# Designing a minibinder for a hemerythrin domain protein

The target is a hemerythrin domain-containing protein from Actinomycetes, or possibly one domain of it: MCEYCGCRSVPLIGRFSEEHYRIVNLCGDLKRAIESGDGVLDAAKALDVVLFPHTEAEEVGLFRELRTDEVYTATIDSLCAEHEQLDEQLTRIAEGAHDEYEDFEKALRRHIDHEENGLFPAAVVSLDGPQWERILENTPNPA

The starting minibinder has 75 residues: YDDDDLDDEDKLEDILWRLETFAIMYAVFKRKLERKYEANENGGDDDDDPFTEDEIEEFYEFFKAMFESLLERLQ

Structure prediction before any mutation:
């Protein structure tokens, strides 16, 4: 259910929100693999092939457009740093650092919350039609 | 850090993020209001309402949701 009424009516925001749901589900699969001691690399890979294209899609379109506005610059830089940290941490988990999983999940869920309940509602209210057209032109189709 | 409670650093970070988001939305709202006043002055518009009813509802719902979220974080 939408945290902010109407925010998911923008198609790209709806797409990113659906991707967040999928990412959380794959994160749960990784947790179970770690707890069982089996299939961790496969589960981490499955998460990465969804997570990385998702964060790249956000950065090349929506974040690129918002970053040019001084109101958003620091926030976008922070979110991009979070993307990099999540990717690096997932890589370490895939390589065997399973003890980092709980910190990774906490960071991932907090990052998603920052977007779903902060950036996305703000973007929906602040961006106009031409800006959305540029964002969509630059955003890769779903993988 | 203590995983059973959100540690104080995590709680502070969440609060600051919510305040930053509120500040962004305030700046966006103020900017849109200023643009509406500038357009009205230039166009000689007799309509004193700088926003449509839909725009007002959109901002109200957004600020209400953001305020409720902030209050939840302060518990």
């Amino acid at each position: 259910m939408c945290e902010y009424c109407g925010c998911r009516s923008v198609p790209l925001i709806g797409r990113f929100s659906e991707e967040h749901y999928r990412i959380v589900n794959l994160c749960g699969d990784l947790k179970r693999a770690i707890e069982s001691g089996d299939g961790v690399l496969d589960a981490a890979k499955a998460l990465d092939v969804v997570l990385f294209p998702h964060t790249e899609a956000e950065e090349v379109g929506l974040f690129r457009e918002l970053r040019t506005d001084e109101v958003y610059t620091a926030t976008i830089d922070s979110l991009c740093a979070e993307h990099e940290q999540l990717d690096e941490q997932l890589t370490r988990i895939a390589e065997g650092a399973h003890d980092e999983y709980e910190d990774f999940e906490k960071a991932l869920r907090r990052h998603i919350d920052h977007e779903e309940n902060g950036l996305f509602p703000a973007a929906v209210v602040s961006l106009d039609g031409p800006q959305w057209e540029r964002i969509l032109e630059n955003t890769p189709n779903p993988a | 850090y203590d995983d059973d409670d959100l540690d104080d650093e995590d709680k502070l970070e969440d609060i600051l993020w919510r305040l930053e988001t509120f500040a962004i939305m305030y700046a966006v709202f103020k900017r849109k209001l200023e643009r509406k006043y500038e357009a009205n002055e230039n166009g000689g518009d007799d309509d004193d309402d700088p926003f449509t009813e839909d725009e007002i509802e959109e901002f109200y719902e957004f600020f209400k949701a953001m305020f409720e979220s902030l209050l939840e974080r302060l518990q």

The site is mostly helical, spanning target residues from Asp69 to Leu79 and from Lys106 to Ser126. The starting design has no reliable modelled position on it. All structures and binding outcomes here are computed predictions, not measurements. Every mutation is made in the binder, on the running best.

1. What do Y1N, in the opening loop, and F62V, in helix 2, do? Prediction: the modelled interface improves greatly. The binder now docks convincingly, with Val62 against target Pro121 and Val125, while Asn1 makes no lasting contact. A compact hydrophobic side chain may suit that patch, though neither mutation is tested alone. Both carry forward.

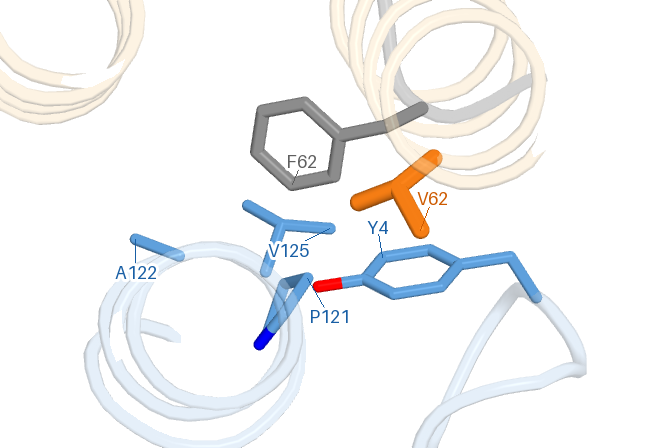
F62V near target Tyr4, Pro121, Ala122 and Val125, with the old side chain gray, the new one orange and target residues blue. In every panel, a dashed line is a polar contact in that particular model; some don't hold up in repeat predictions, and the text doesn't count them.

2. Does E57D, in helix 2, matter? Prediction: affinity is essentially unchanged. Neither acid holds a contact with the target, so shortening this one plausibly costs little, although binder Asp10 stops packing against target Arg110. The running best stays.

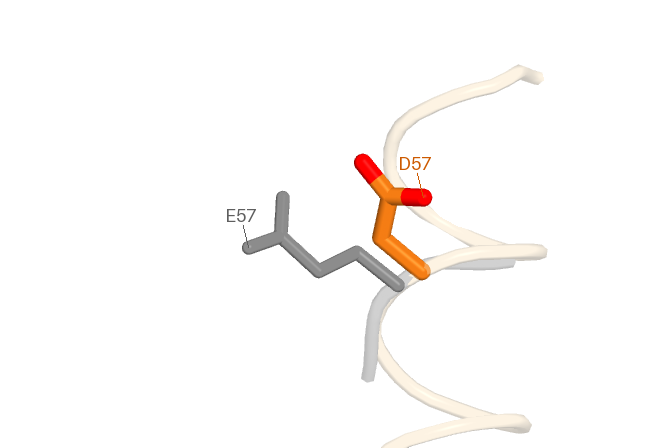
E57D, with no target residue close enough to draw.

3. How do F59Y and S69W fare in helix 2? Prediction: this is a much poorer binder. Tyr59 adds a backbone hydrogen bond to its packing on target Val125. Trp69 keeps serine's hydrogen bond to target Glu3 and reaches Tyr4. However, binder Val62 leaves target Pro121 and binder Arg73 loses its salt bridge to Asp113, suggesting that the added bulk shifts the helix.

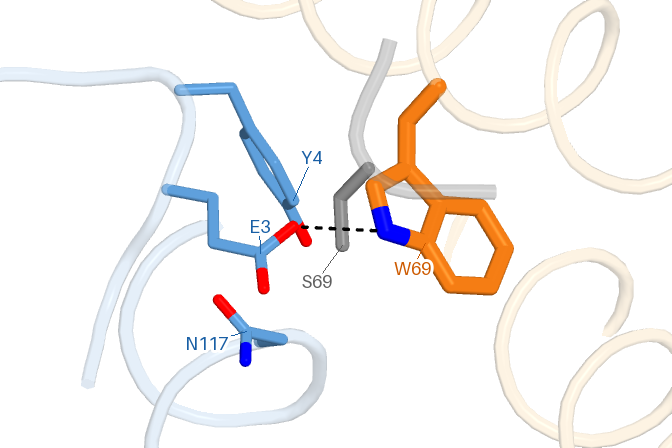
S69W beside target Glu3, Tyr4 and Asn117.

4. What about V28I and K32R in helix 1, with E72H in helix 2? Prediction: the modelled interface deteriorates sharply. Ile28 extends from target Ser126 to Val71 and Tyr72, while Arg32 trades packing on Ser126 for a hydrogen bond to the Val125 backbone. Position 72 stays out of contact. The binder's Arg73 salt bridge goes again, but no single cause stands out.

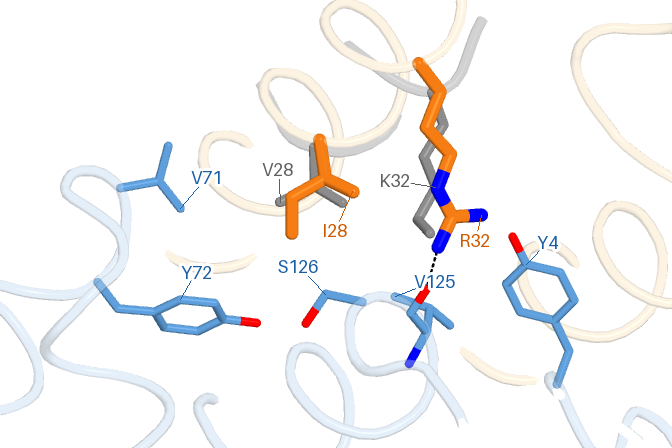
V28I and K32R with target Tyr4, Val71, Tyr72, Val125 and Ser126.

5. What follows from E13Y and K32L in helix 1? Prediction: binding is far less likely, and the model no longer places the binder reliably. Glu13 had formed a salt bridge with target Arg110, and Lys32 had rested against Ser126. Tyrosine cannot supply that negative charge, a plausible cause, though either mutation could be responsible.

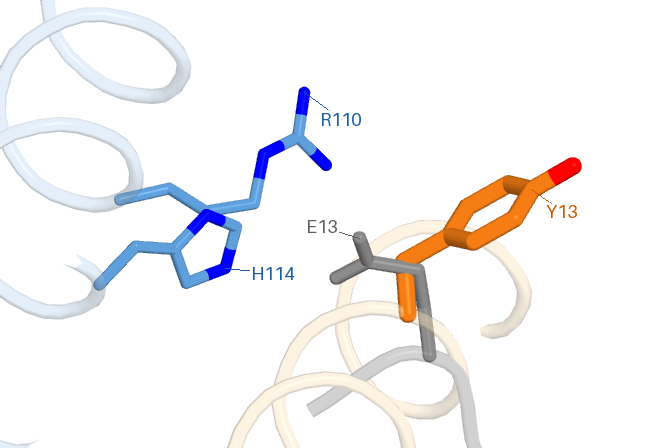
E13Y near target Arg110 and His114.

6. What does D14Q do in helix 1? Prediction: it is expected to enhance affinity. Asp14 sat close to another negative charge, target Asp113, and neutral glutamine packs there instead, probably relieving repulsion. Binder Glu13 also gains a hydrogen bond to target His114, and binder Arg18 reaches Asn117. The Arg73 salt bridge disappears here too, so it seems dispensable. Gln14 joins the running best.

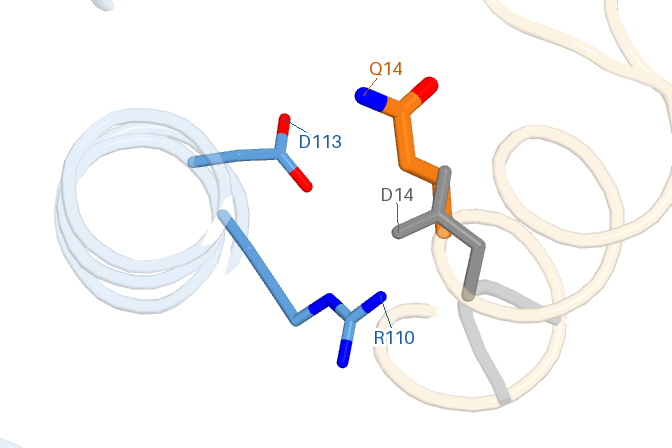
D14Q beside target Arg110 and Asp113.

7. How does the binder respond to E13Q, R18A and E58Q? Prediction: affinity is much lower. Gln13 gives up target Arg110 and His114, and Ala18 loses the salt bridge to Asp113. Binder Trp17 shifts from target Thr75 and Leu79 toward Arg110 and Asp113. Gln58 gains packing on target Val124, apparently little compensation for unsettling helix 1.

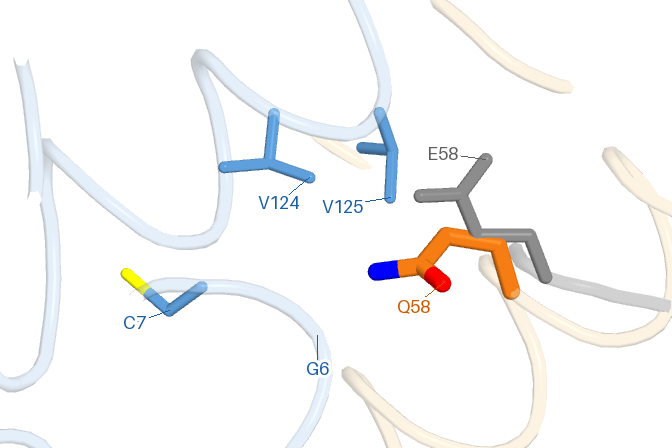
E58Q near target Gly6, Cys7, Val124 and Val125.

8. What happens with M66R in helix 2? Prediction: the modelled interface deteriorates. Methionine packed against target Pro121, whereas arginine hydrogen-bonds to the Asn117 backbone. Binder Val62 also loses Pro121. The proline's nonpolar ring probably prefers hydrophobic cover to a charged neighbour.

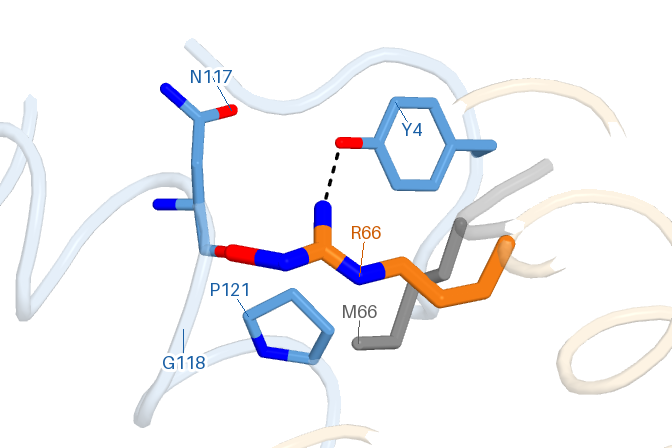
M66R with target Tyr4, Asn117, Gly118 and Pro121.

9. What comes of R18P, I24V and M66P? Prediction: this is a far poorer binder, with no dependable docking position. Arg18 had paired with target Asp113, Ile24 had packed against Tyr72, and Met66 had covered Pro121. Proline lacks the backbone hydrogen-bond donor that helices use, so one in each helix may distort the fold. The shorter Val24 cannot be judged separately.

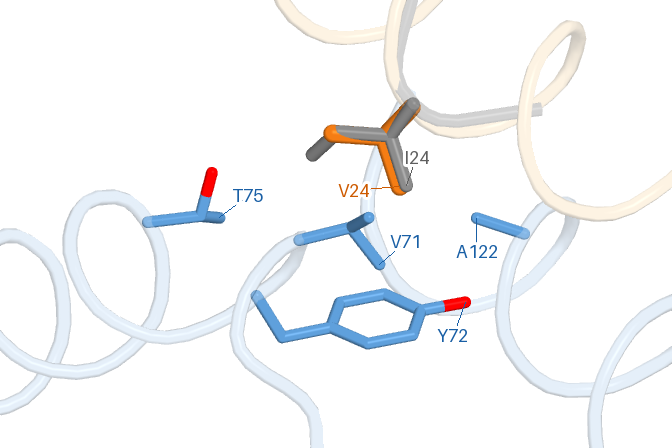
I24V among target Val71, Tyr72, Thr75 and Ala122.

10. What do F63M, A65D and L70I do to helix 2? Prediction: affinity is higher. None of the new residues holds a target contact, and among the old ones only Ala65 grazed target Tyr4. Binder Gln14 and Arg18 even lose packing on target Asp113 and Asn117, respectively. The contacts do not explain the gain. All three mutations carry forward.

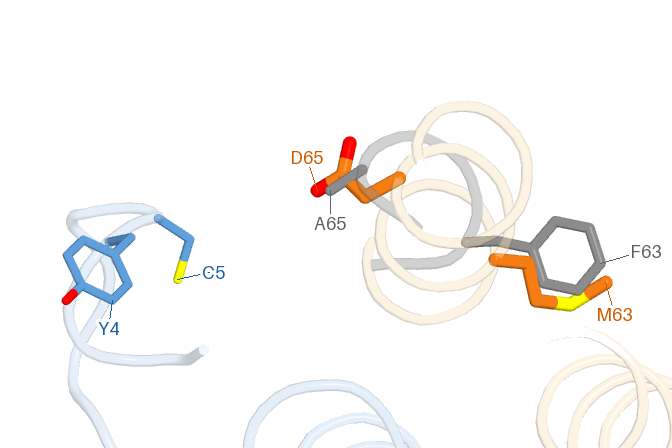
A65D and F63M with target Tyr4 and Cys5.

11. How do E34K in helix 1 and E58L in helix 2 fare? Prediction: they are expected to reduce affinity greatly. Position 34 has no lasting target contact with either charge. Leu58 adds target Val124 to glutamate's contact with Val125, while binder Lys32 stops packing against Ser126. These small shifts hardly account for so large a drop.

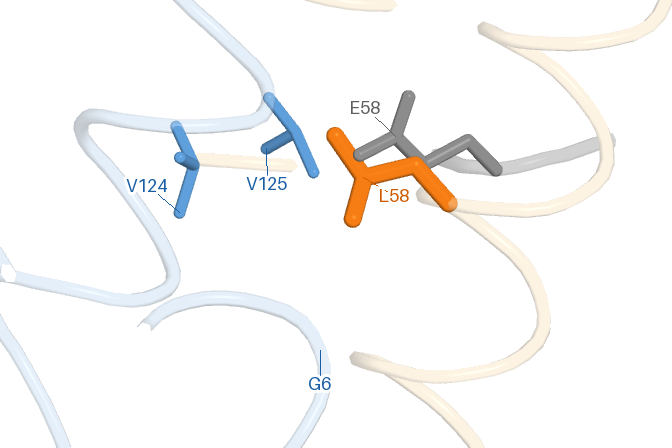
E58L near target Gly6, Val124 and Val125.

12. What does T21L do in helix 1? Prediction: the design is less likely to bind. Threonine sits against target Gly118, and leucine reaches Thr75 and Leu119 as well. Further along, binder Lys32 swaps packing on target Ser126 for a hydrogen bond to the Val125 backbone. Leucine may crowd its surroundings and nudge the helix.

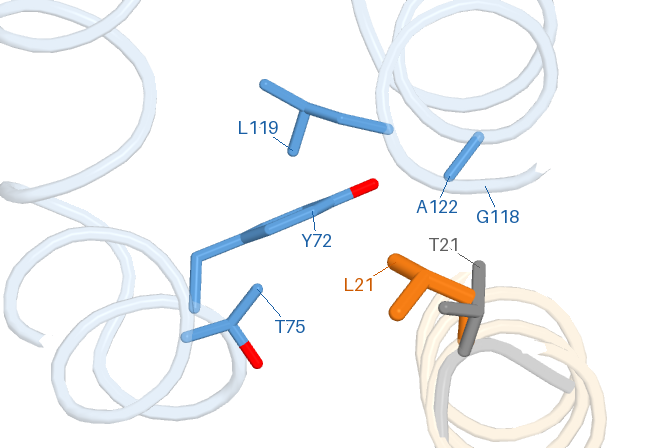
T21L among target Tyr72, Thr75, Gly118, Leu119 and Ala122.

13. And T21L together with K64Q in helix 2? Prediction: again a poorer binder. Leu21 touches the same target residues, and binder Lys32 again loses its packing on target Ser126. Position 64 stays off the interface, so leucine is the likelier cause, consistent with round 12.

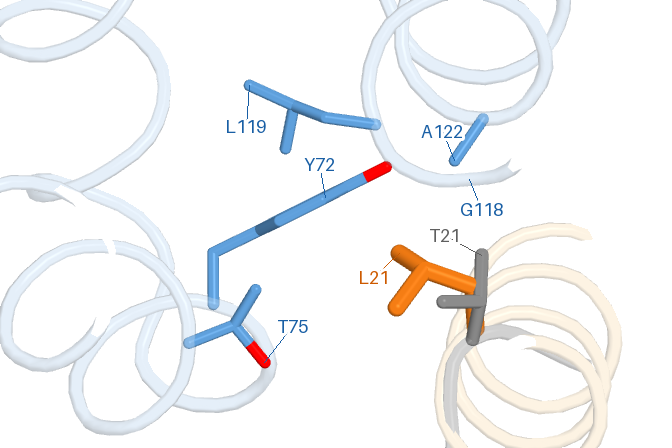
T21L with target Tyr72, Thr75, Gly118, Leu119 and Ala122.

14. What if E58L comes with N42S in helix 1? Prediction: affinity is lower. Neither residue at position 42 engages the target. Leu58 packs against target Val124 in place of Val125, and binder Lys32 slips off Ser126. Two losing pairs cast suspicion on leucine here, without isolating it.

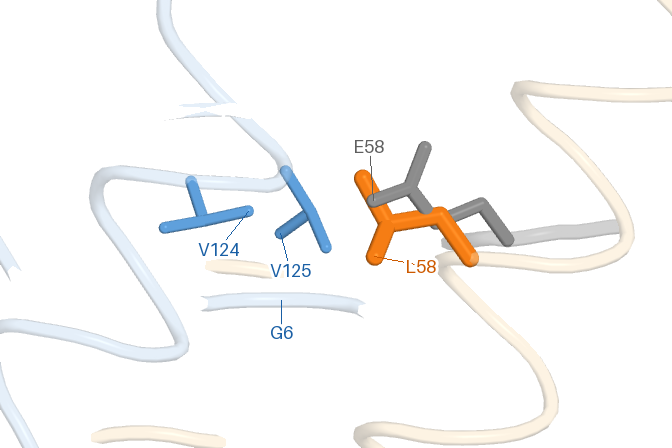
E58L beside target Gly6, Val124 and Val125.

15. What do W17S and T21Y, a helical turn apart, do together? Prediction: the modelled interface holds about level. Trp17 packed against target Thr75, Leu79 and His114 and hydrogen-bonded to the His114 backbone, while serine only brushes His114. Tyr21 spans target Thr75, Gly118 and Leu119, and binder Glu20 and Ile24 gain contact with Thr75. Shrinking one side chain may make room for the other. The running best is unchanged.

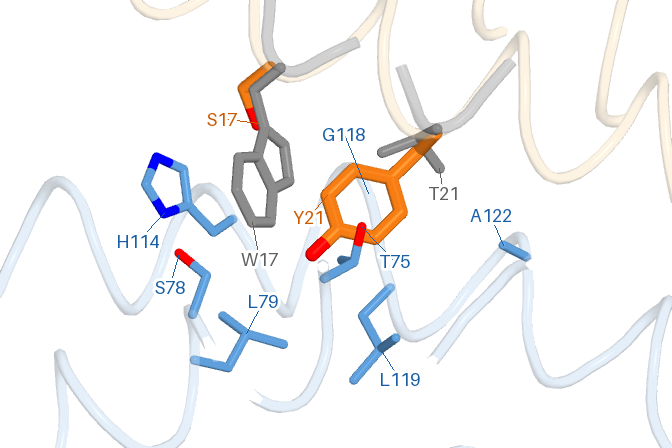
T21Y and W17S with target Thr75, Ser78, Leu79, His114, Gly118, Leu119 and Ala122.

16. How does R18A work with E58I? Prediction: the modelled interface deteriorates markedly. Alanine removes the salt bridge to target Asp113, and Ile58 only skims Val125, where glutamate had packed. Binder Lys32 also loses its hydrogen bond to the target Ser126 backbone. Binder Arg73 pairs with Asp113, apparently without making up the loss.

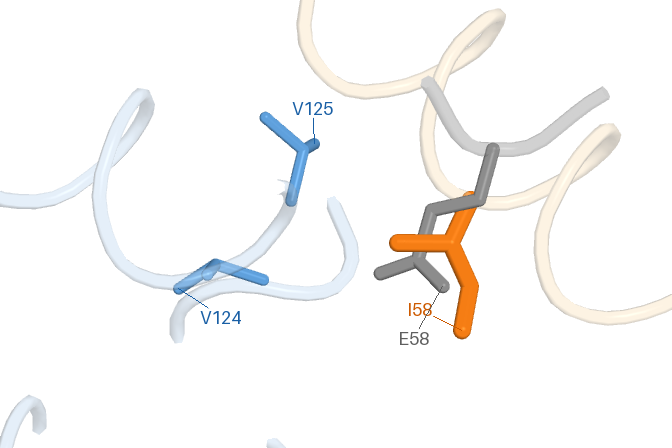
E58I near target Val124 and Val125.

17. What about M25H in helix 1 with E58I? Prediction: binding is much less likely. His25 keeps methionine's contact with target Ala122 and adds Pro121, but Ile58 merely grazes Val124 and Val125, and binder Trp17 leaves target Leu79. A polar ring may suit this nonpolar patch poorly, though Ile58 could equally be the cause.

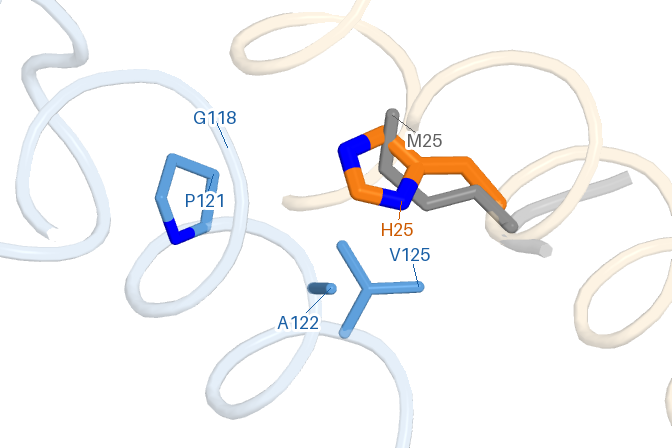
M25H among target Gly118, Pro121, Ala122 and Val125.

The overall best comes from round 10 and carries Y1N, D14Q, F62V, F63M, A65D and L70I. It is a far better predicted binder than the start, with a confidently modelled interface: NDDDDLDDEDKLEQILWRLETFAIMYAVFKRKLERKYEANENGGDDDDDPFTEDEIEEFYEVMKDMFESILERLQ

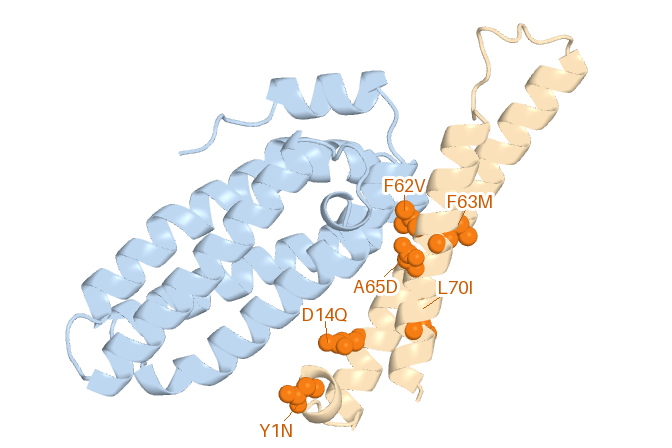
The final complex, with the target pale blue, the binder pale orange and side chains that differ from the start as orange spheres.

The predictions favor matched charges along helix 1. Binder Asp10, Glu13, Arg18 and Arg31 pair with target Lys106, Arg110, Asp113 and Asp69, respectively. Position 14, beside target Asp113, does better with neutral glutamine than with aspartate.

They also favor hydrophobic cover: binder Trp17 on target Thr75, Leu79 and His114, Ile24 on Val71 and Tyr72, and Met25 on Ala122. Binder Val28 and Lys32 meet target Ser126. From helix 2, Phe59, Val62 and Met66 cover the target's Pro121–Val125 patch, with binder Glu58 alongside. Binder Thr21 suits target Gly118 while Trp17 is present, though Tyr21 with Ser17 does about as well.

The predictions argue against arginine at binder position 66 and leucine at 21 beside Trp17. Helical prolines and replacements of Glu13, Arg18, Lys32 or Glu58 also fare badly, though only tested in combination. Extra contacts alone do not promise higher predicted affinity here.